# Editing a nanobody against histone H1

An arginine projects from a helix of histone H1, our target, offering both a positive charge to pair with and a flat guanidinium group to lie against. The binder that meets it is a 125-residue nanobody. Every structure and binding verdict here comes from prediction, not measurement.

Target sequence: MSNPVTEKWTEIKTLIESIDLDIHKNAAGNASAGIRARKGLRLLKAQAAELVKITVELDKQKKLSR

Starting nanobody: EVQLVESGGGLVQPGGSLRLSCAASGFTFSTNDMYWVRQAPGKGLEWVSEIEFDGSTKKYPQSVRGRFTISRDNAKNTLYLQMNSLRPEDTAVYYCAKLKVLGIHPIKNLDELVRGQGTLVTVSS

Structure prediction before any mutation:
Amino acid sequence: MSNPVTEKWTEIKTLIESIDLDIHKNAAGNASAGIRARKGLRLLKAQAAELVKITVELDKQKKLSR
Amino acid sequence: EVQLVESGGGLVQPGGSLRLSCAASGFTFSTNDMYWVRQAPGKGLEWVSEIEFDGSTKKYPQSVRGRFTISRDNAKNTLYLQMNSLRPEDTAVYYCAKLKVLGIHPIKNLDELVRGQGTLVTVSS
């Protein structure tokens, strides 16, 4: 059974790889890639905030299950 | 486990309105783009609407534009579809859906989606 912290972290790493591809395409002049990269960056911000919450919730569950 | 539970379907006369809801659980709703798709009797799936994870962009095909409005409440993990000016051709099972795999690409086919059980909308005089 996967840990929710590492599961989310894996999702974030995959997202970063997609953003990276589109960043390089945008820098080379592809405007459509810029649109996708900006969406990806907004999503990355949201995913990072969610991972913070997951780590806090995991810490709470460990304290409560003693 | 991902769960998507649609509700709000029913029988309505042409010109009427319905509001569909979808309760989401088992995944982080606020980081997932959400979709409505429908299947008319004897037909394949048809994309009906899309809303980005933060509500910033909403998309519709021509067949429903101006009549249907997608919305979401990320605090309640709920997706909505307001359907106005309903027509007999809108009769279908309506499904709430999300991508199987997180991504930033435009959806290319409906196999990329996980759907709920659906809610039946019947538009008949």

Numbering runs sequentially along each chain, not by an antibody scheme. The arginine is target R42. In the starting design, binder E52 and D54 form salt bridges with it, while F53 and S56 also contact it. Binder D33 and E52 pair with target K39, and binder I104 rests against target S18, I19 and R36. Each mutant is made from the running best and compared with it.

## Mutant 1: S56H

When S56H is modeled, the complex with the target is stabilized. In CDR2, serine's hydrogen bond to target R42 gives way to a histidine lying against the same residue. A flat imidazole ring plausibly suits the arginine better than a small hydroxyl does. The edit is carried forward.

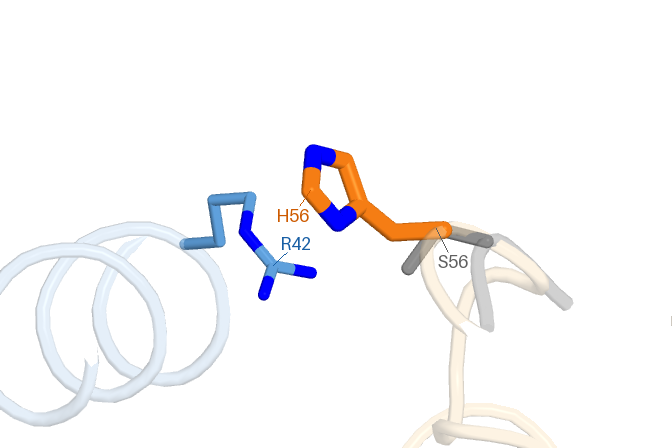
S56H beside target R42, with the old side chain gray, the new one orange and the target residue blue. These views use one predicted model apiece and draw its polar contacts as dashes; the description keeps to bonds found in a majority of the models.

## Mutant 2: H56D

In the model, H56D renders the binder less sticky toward the target. Aspartate still touches target R42 and adds a salt bridge, while binder I104 picks up target I19. With acidic partners already nearby, the arginine may gain more from a ring than from another carboxylate. H56 stays.

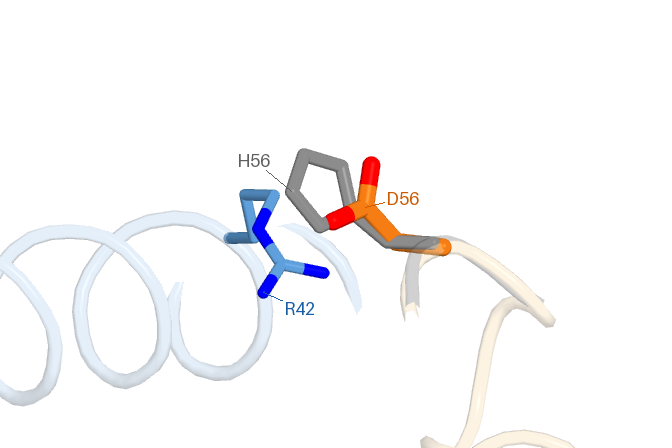
H56D beside target R42.

## Mutant 3: H105N

Swapping in H105N is predicted to leave an equally good binder. This CDR3 histidine leans on target R36, which the smaller asparagine only grazes. That contact appears to contribute little, and the running best is unchanged.

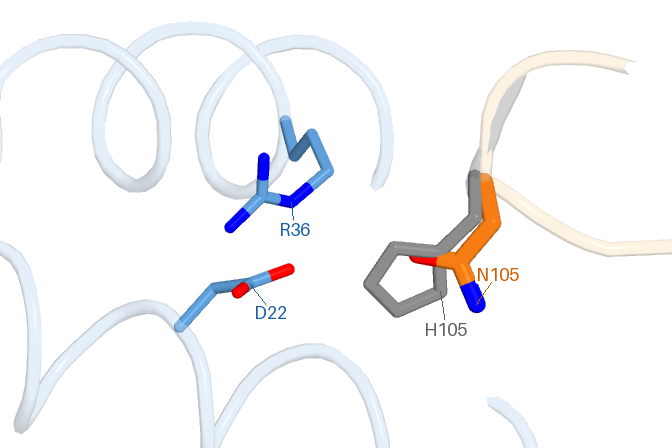
H105N with target D22 and R36.

## Mutant 4: L102N

Bottom line on L102N: improved predicted binding. In the running best, this CDR3 leucine only brushes target E11 and Q47. Asparagine is similarly peripheral, skimming those residues and target L43. A polar amide may be more comfortable at an exposed edge, but the contacts do not explain the gain. N102 joins H56 in the running best.

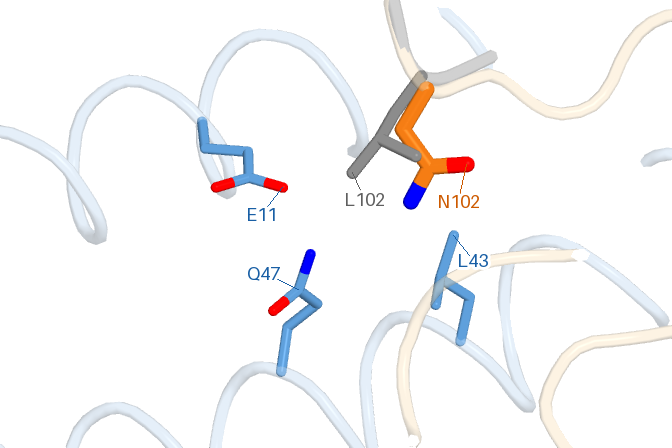
L102N with target E11, L43 and Q47.

## Mutant 5: T28Y

Summary for T28Y: a neutral change in the prediction. The CDR1 threonine sits against target E50, whereas tyrosine reaches target K8 and I54, and binder S30 gains a hydrogen bond to target E50. One set of contacts seems to replace another of similar worth. T28 stays.

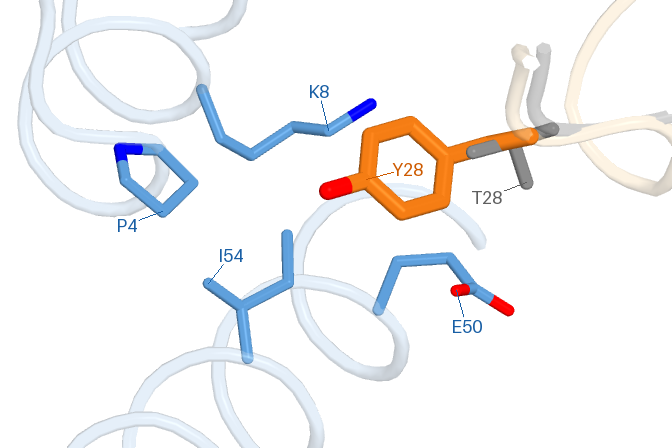
T28Y with target P4, K8, E50 and I54.

## Mutant 6: F53I

When F53I is modeled, the complex is greatly destabilized. The CDR2 phenylalanine lies against target R42 and L43, and with isoleucine the binder cannot be placed reliably. Both side chains are hydrophobic, so the likely difference is shape: a branched chain cannot reproduce a flat aromatic face. F53 stays.

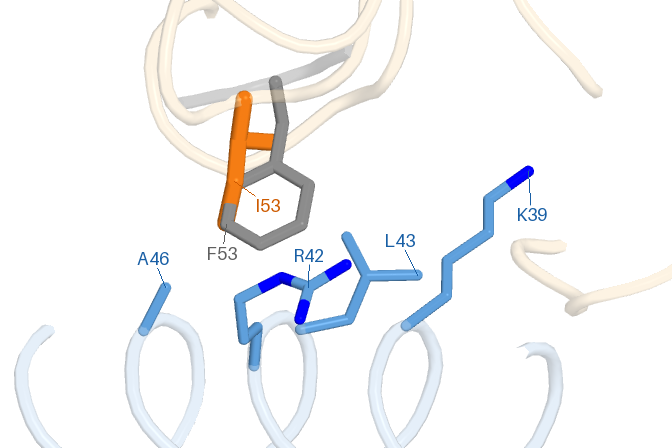
F53I with target K39, R42, L43 and A46.

## Mutant 7: D54W and I104Q

Together, D54W and I104Q render the modeled binder far less sticky. The first removes a salt bridge to target R42, and the second puts an amide where isoleucine meets target S18, R36 and G40. No trustworthy arrangement of the complex emerges. Either edit could be responsible, and neither is kept.

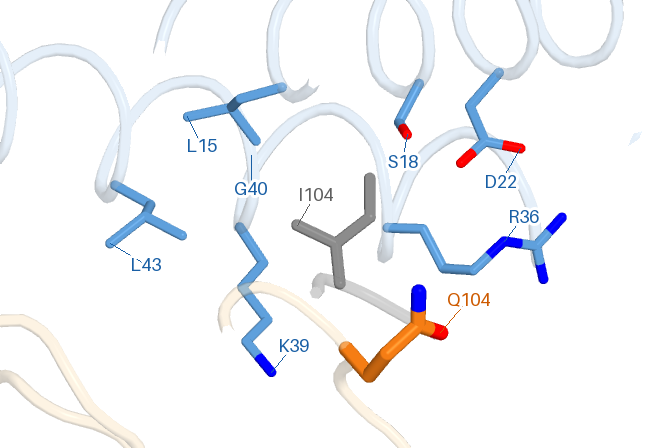
I104Q laid onto the earlier design's pose, near target S18, R36, K39 and G40.

## Mutant 8: D33W and F53Y

Swapping in D33W and F53Y is expected to leave a much weaker binder. Tryptophan in CDR1 cannot replace aspartate's salt bridge to target K39, and tyrosine adds a hydroxyl to the ring that meets target R42 and L43. The binder's placement becomes uncertain, and this pair alone cannot tell us which edit does the harm. Both are dropped.

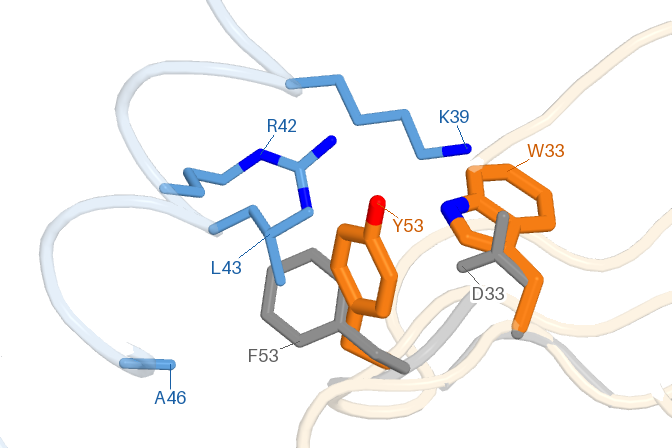
D33W and F53Y laid onto the earlier design's pose, with target K39, R42, L43 and A46.

## Mutant 9: I104Y

Bottom line on I104Y: predicted binding essentially unaffected. In CDR3, tyrosine keeps isoleucine's contacts with target S18, R36 and G40 and extends to L15, I19 and K39. It hydrogen-bonds to target D22 and the backbone of S18 and I19, while its own backbone bonds to target K39. Binder E52 also gains a salt bridge to that lysine.

Why no gain? Perhaps the new bonds only repay the cost of stripping water from polar groups. The running best keeps I104.

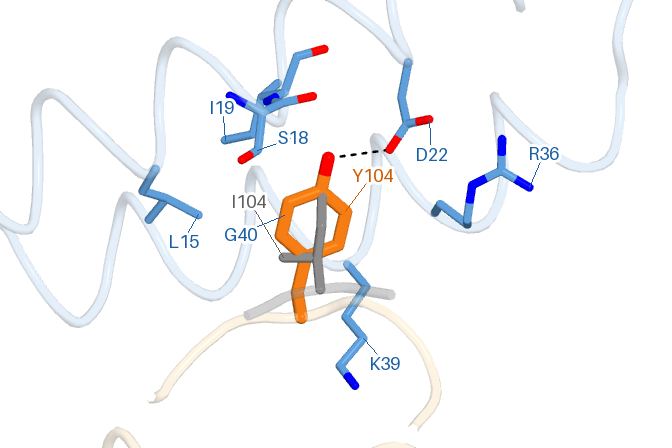
I104Y with target L15, S18, I19, D22, R36, K39 and G40.

## Mutant 10: I104E and H105W

Summary for I104E with H105W: a large predicted setback. A charge replaces the hydrocarbon against target S18, R36 and G40, and a bulky indole replaces a histidine that just skims target D22 and R36. Burying the charge or fitting the ring could be costly, but there is no dependable structure to consult and the edits are not separated. Neither is kept.

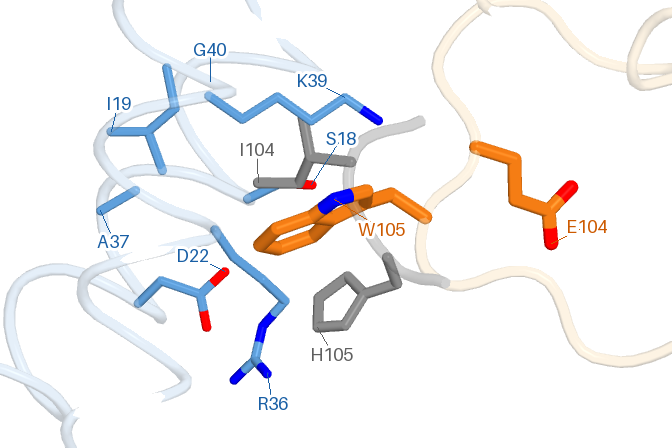
I104E and H105W laid onto the earlier design's pose, near target S18, D22, R36 and G40.

## Mutant 11: F53Q

When F53Q is modeled, the complex is severely destabilized, and the binder finds no convincing position. Glutamine is flexible and polar, probably a poor substitute for a rigid ring against target R42 and L43. Like isoleucine, it gives up the aromatic face. F53 stays.

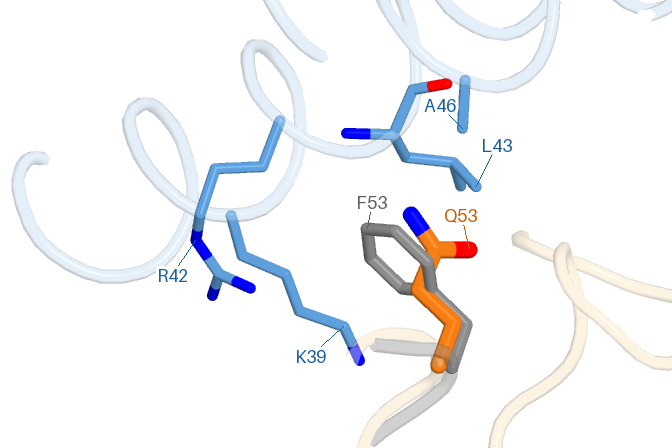
F53Q laid onto the earlier design's pose, with target K39, R42, L43 and A46.

## Mutant 12: H56S and G103S

In the prediction, H56S and G103S render the binder less sticky. Position 56 goes back from lying against target R42 to hydrogen-bonding with it. Position 103 in CDR3 hardly reaches target K39 as either residue, although binder E52 gains a salt bridge there. The loss agrees with mutant 1, but giving up glycine's flexibility may also matter. The running best stands.

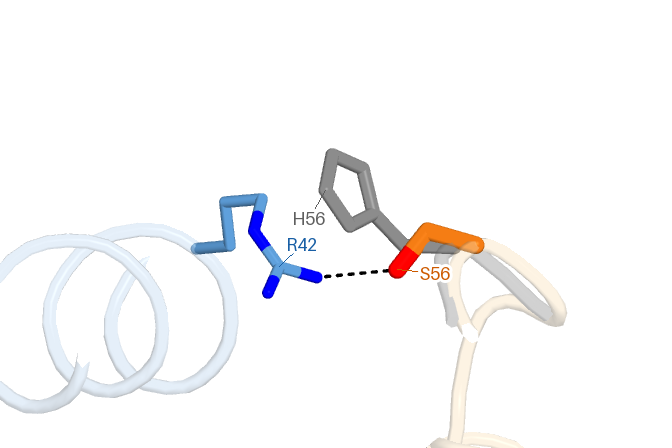
H56S beside target R42.

## Mutant 13: F53Y

Swapping in F53Y alone is predicted to leave a far weaker binder, with no reliable placement on the target. This edit is therefore enough to account for mutant 8, leaving the effect of D33W unknown. Tyrosine keeps the ring, so aromaticity is not sufficient: the surface at target R42 and L43 apparently lacks the room or a partner for the hydroxyl. F53 stays.

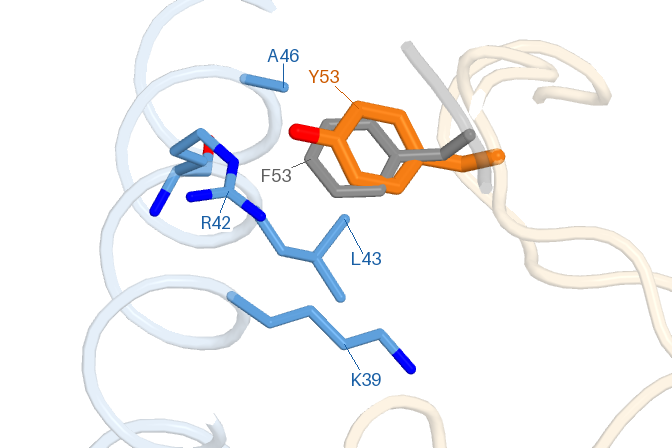
F53Y with target K39, R42, L43 and A46.

## Mutant 14: T31V and I104Y

Bottom line on T31V with I104Y: improved computed binding. In CDR1, threonine touches target L43, A46 and Q47, and valine keeps the latter two. Binder Y104 repeats its packing and hydrogen bonds from mutant 9. Binder E52 again pairs with target K39, and binder H105 now hydrogen-bonds to target D22.

I104Y alone is neutral on this same background, so the gain seems to need T31V, either by itself or in cooperation with the tyrosine. Trading a hydroxyl for a methyl may suit the nonpolar target A46. Both edits are carried forward.

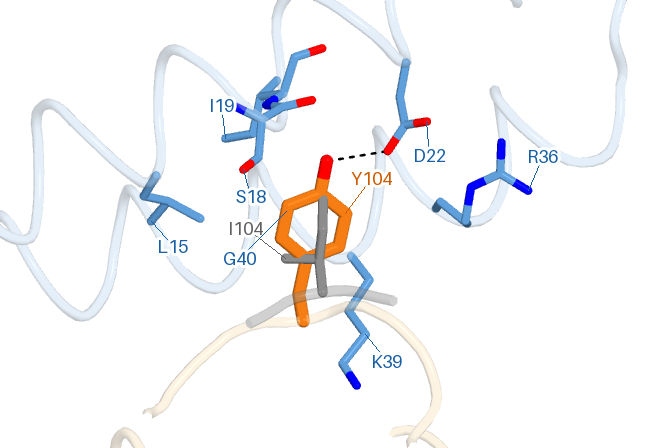
I104Y among target L15, S18, I19, D22, R36, K39 and G40.

## Mutant 15: D33E

Summary for D33E: a major setback in predicted binding. Both acids form a salt bridge with target K39, so the contacts do not explain the loss. The extra methylene might force a strained fit, a reminder that conserving charge does not conserve geometry. D33 stays.

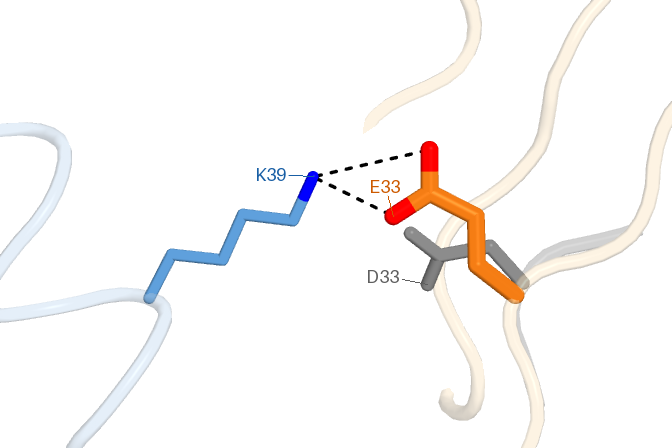
D33E beside target K39.

## Mutant 16: L99S and N102L

When L99S and N102L are modeled, the complex is about as stable as before. Position 99 in CDR3 makes no lasting target contact either way. Binder L102 settles against target E11 and binder V31 gains target L43, while binder Y104 loses its hydrogen bond to the target I19 backbone. The earlier advantage of N102 may depend on its surroundings. Neither edit is kept.

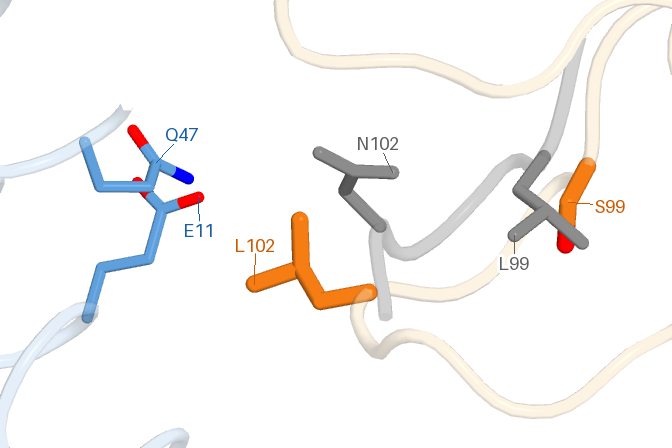
N102L and L99S, with target E11 and Q47.

## Mutant 17: Y104Q

In the model, Y104Q renders the binder less sticky. Tyrosine's broad packing and hydrogen bonds give way to glancing contacts with target L15, S18, R36, K39 and G40. Binder H105 also loses its bond to target D22. Glutamine can form hydrogen bonds, but probably lacks the bulk and rigidity to fill this space. Y104 stays.

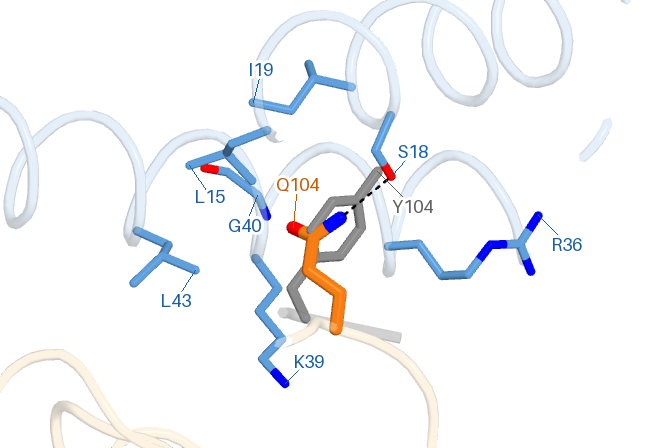
Y104Q with target L15, S18, I19, R36, K39, G40 and L43.

## Mutant 18: L99S

Swapping in L99S alone is expected to leave an equally good binder. Neither side chain holds a contact with the target. Binder Y104 again loses its hydrogen bond to the target I19 backbone, suggesting that this bond is dispensable. The result also implies that N102L has little effect in mutant 16. L99 stays.

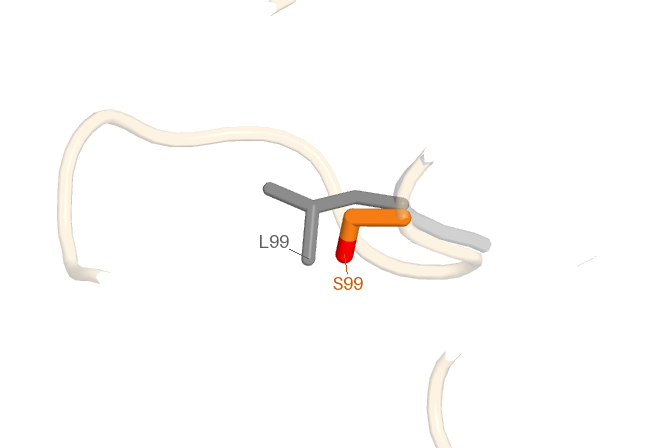
L99S, with no target residue close enough to be drawn.

## Mutant 19: T28Y

Bottom line on T28Y in this background: predicted binding about the same. As in mutant 5, the side chain leaves target E50 for K8 and I54. The repeat suggests that this position accepts either residue, and T28 stays.

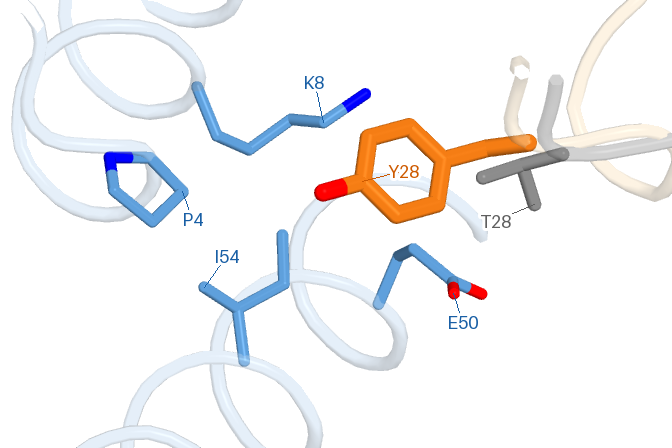
T28Y near target P4, K8, E50 and I54.

## The overall best

The best design is mutant 14, which carries T31V, S56H, L102N and I104Y. It is predicted to bind far better than the starting nanobody, with moderate confidence in the modeled interface.

Final sequence: EVQLVESGGGLVQPGGSLRLSCAASGFTFSVNDMYWVRQAPGKGLEWVSEIEFDGHTKKYPQSVRGRFTISRDNAKNTLYLQMNSLRPEDTAVYYCAKLKVNGYHPIKNLDELVRGQGTLVTVSS

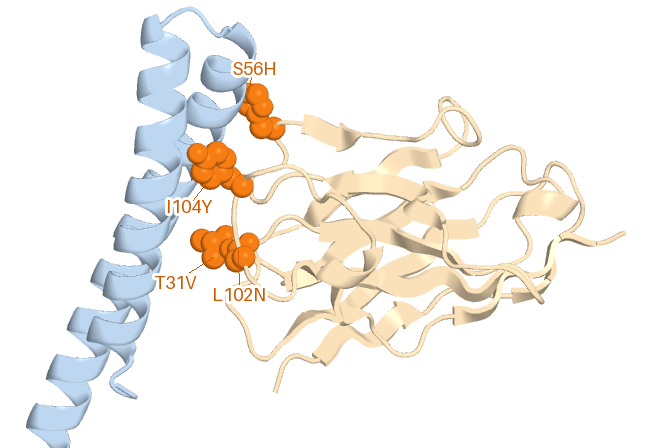
The whole final complex, with the target pale blue, the binder pale orange and the side chains that differ from the start as orange spheres.

## What this target wants from a binder

Around target K39 and R42, the predictions favor acids combined with rings. Binder D33, E52 and D54 supply the salt bridges, although only D33 is tested alone, and there the shorter acid is strongly preferred. Histidine at binder position 56 suits the arginine better than serine or another acid. Position 53 calls for phenylalanine against target R42, L43 and A46.

At binder position 104, the predictions favor a substantial side chain that can pack between the target helices: isoleucine serves, and tyrosine does better when accompanied by valine at 31 against target A46 and Q47. Binder positions 28, 99 and 105 tolerate the single edits tried, and asparagine at 102 helps in one background only.

The predictions argue against replacing binder F53, even with tyrosine, lengthening D33, adding an acid at 56 or putting a flexible polar side chain at 104. An extra salt bridge or hydrogen bond does not by itself bring stronger predicted binding.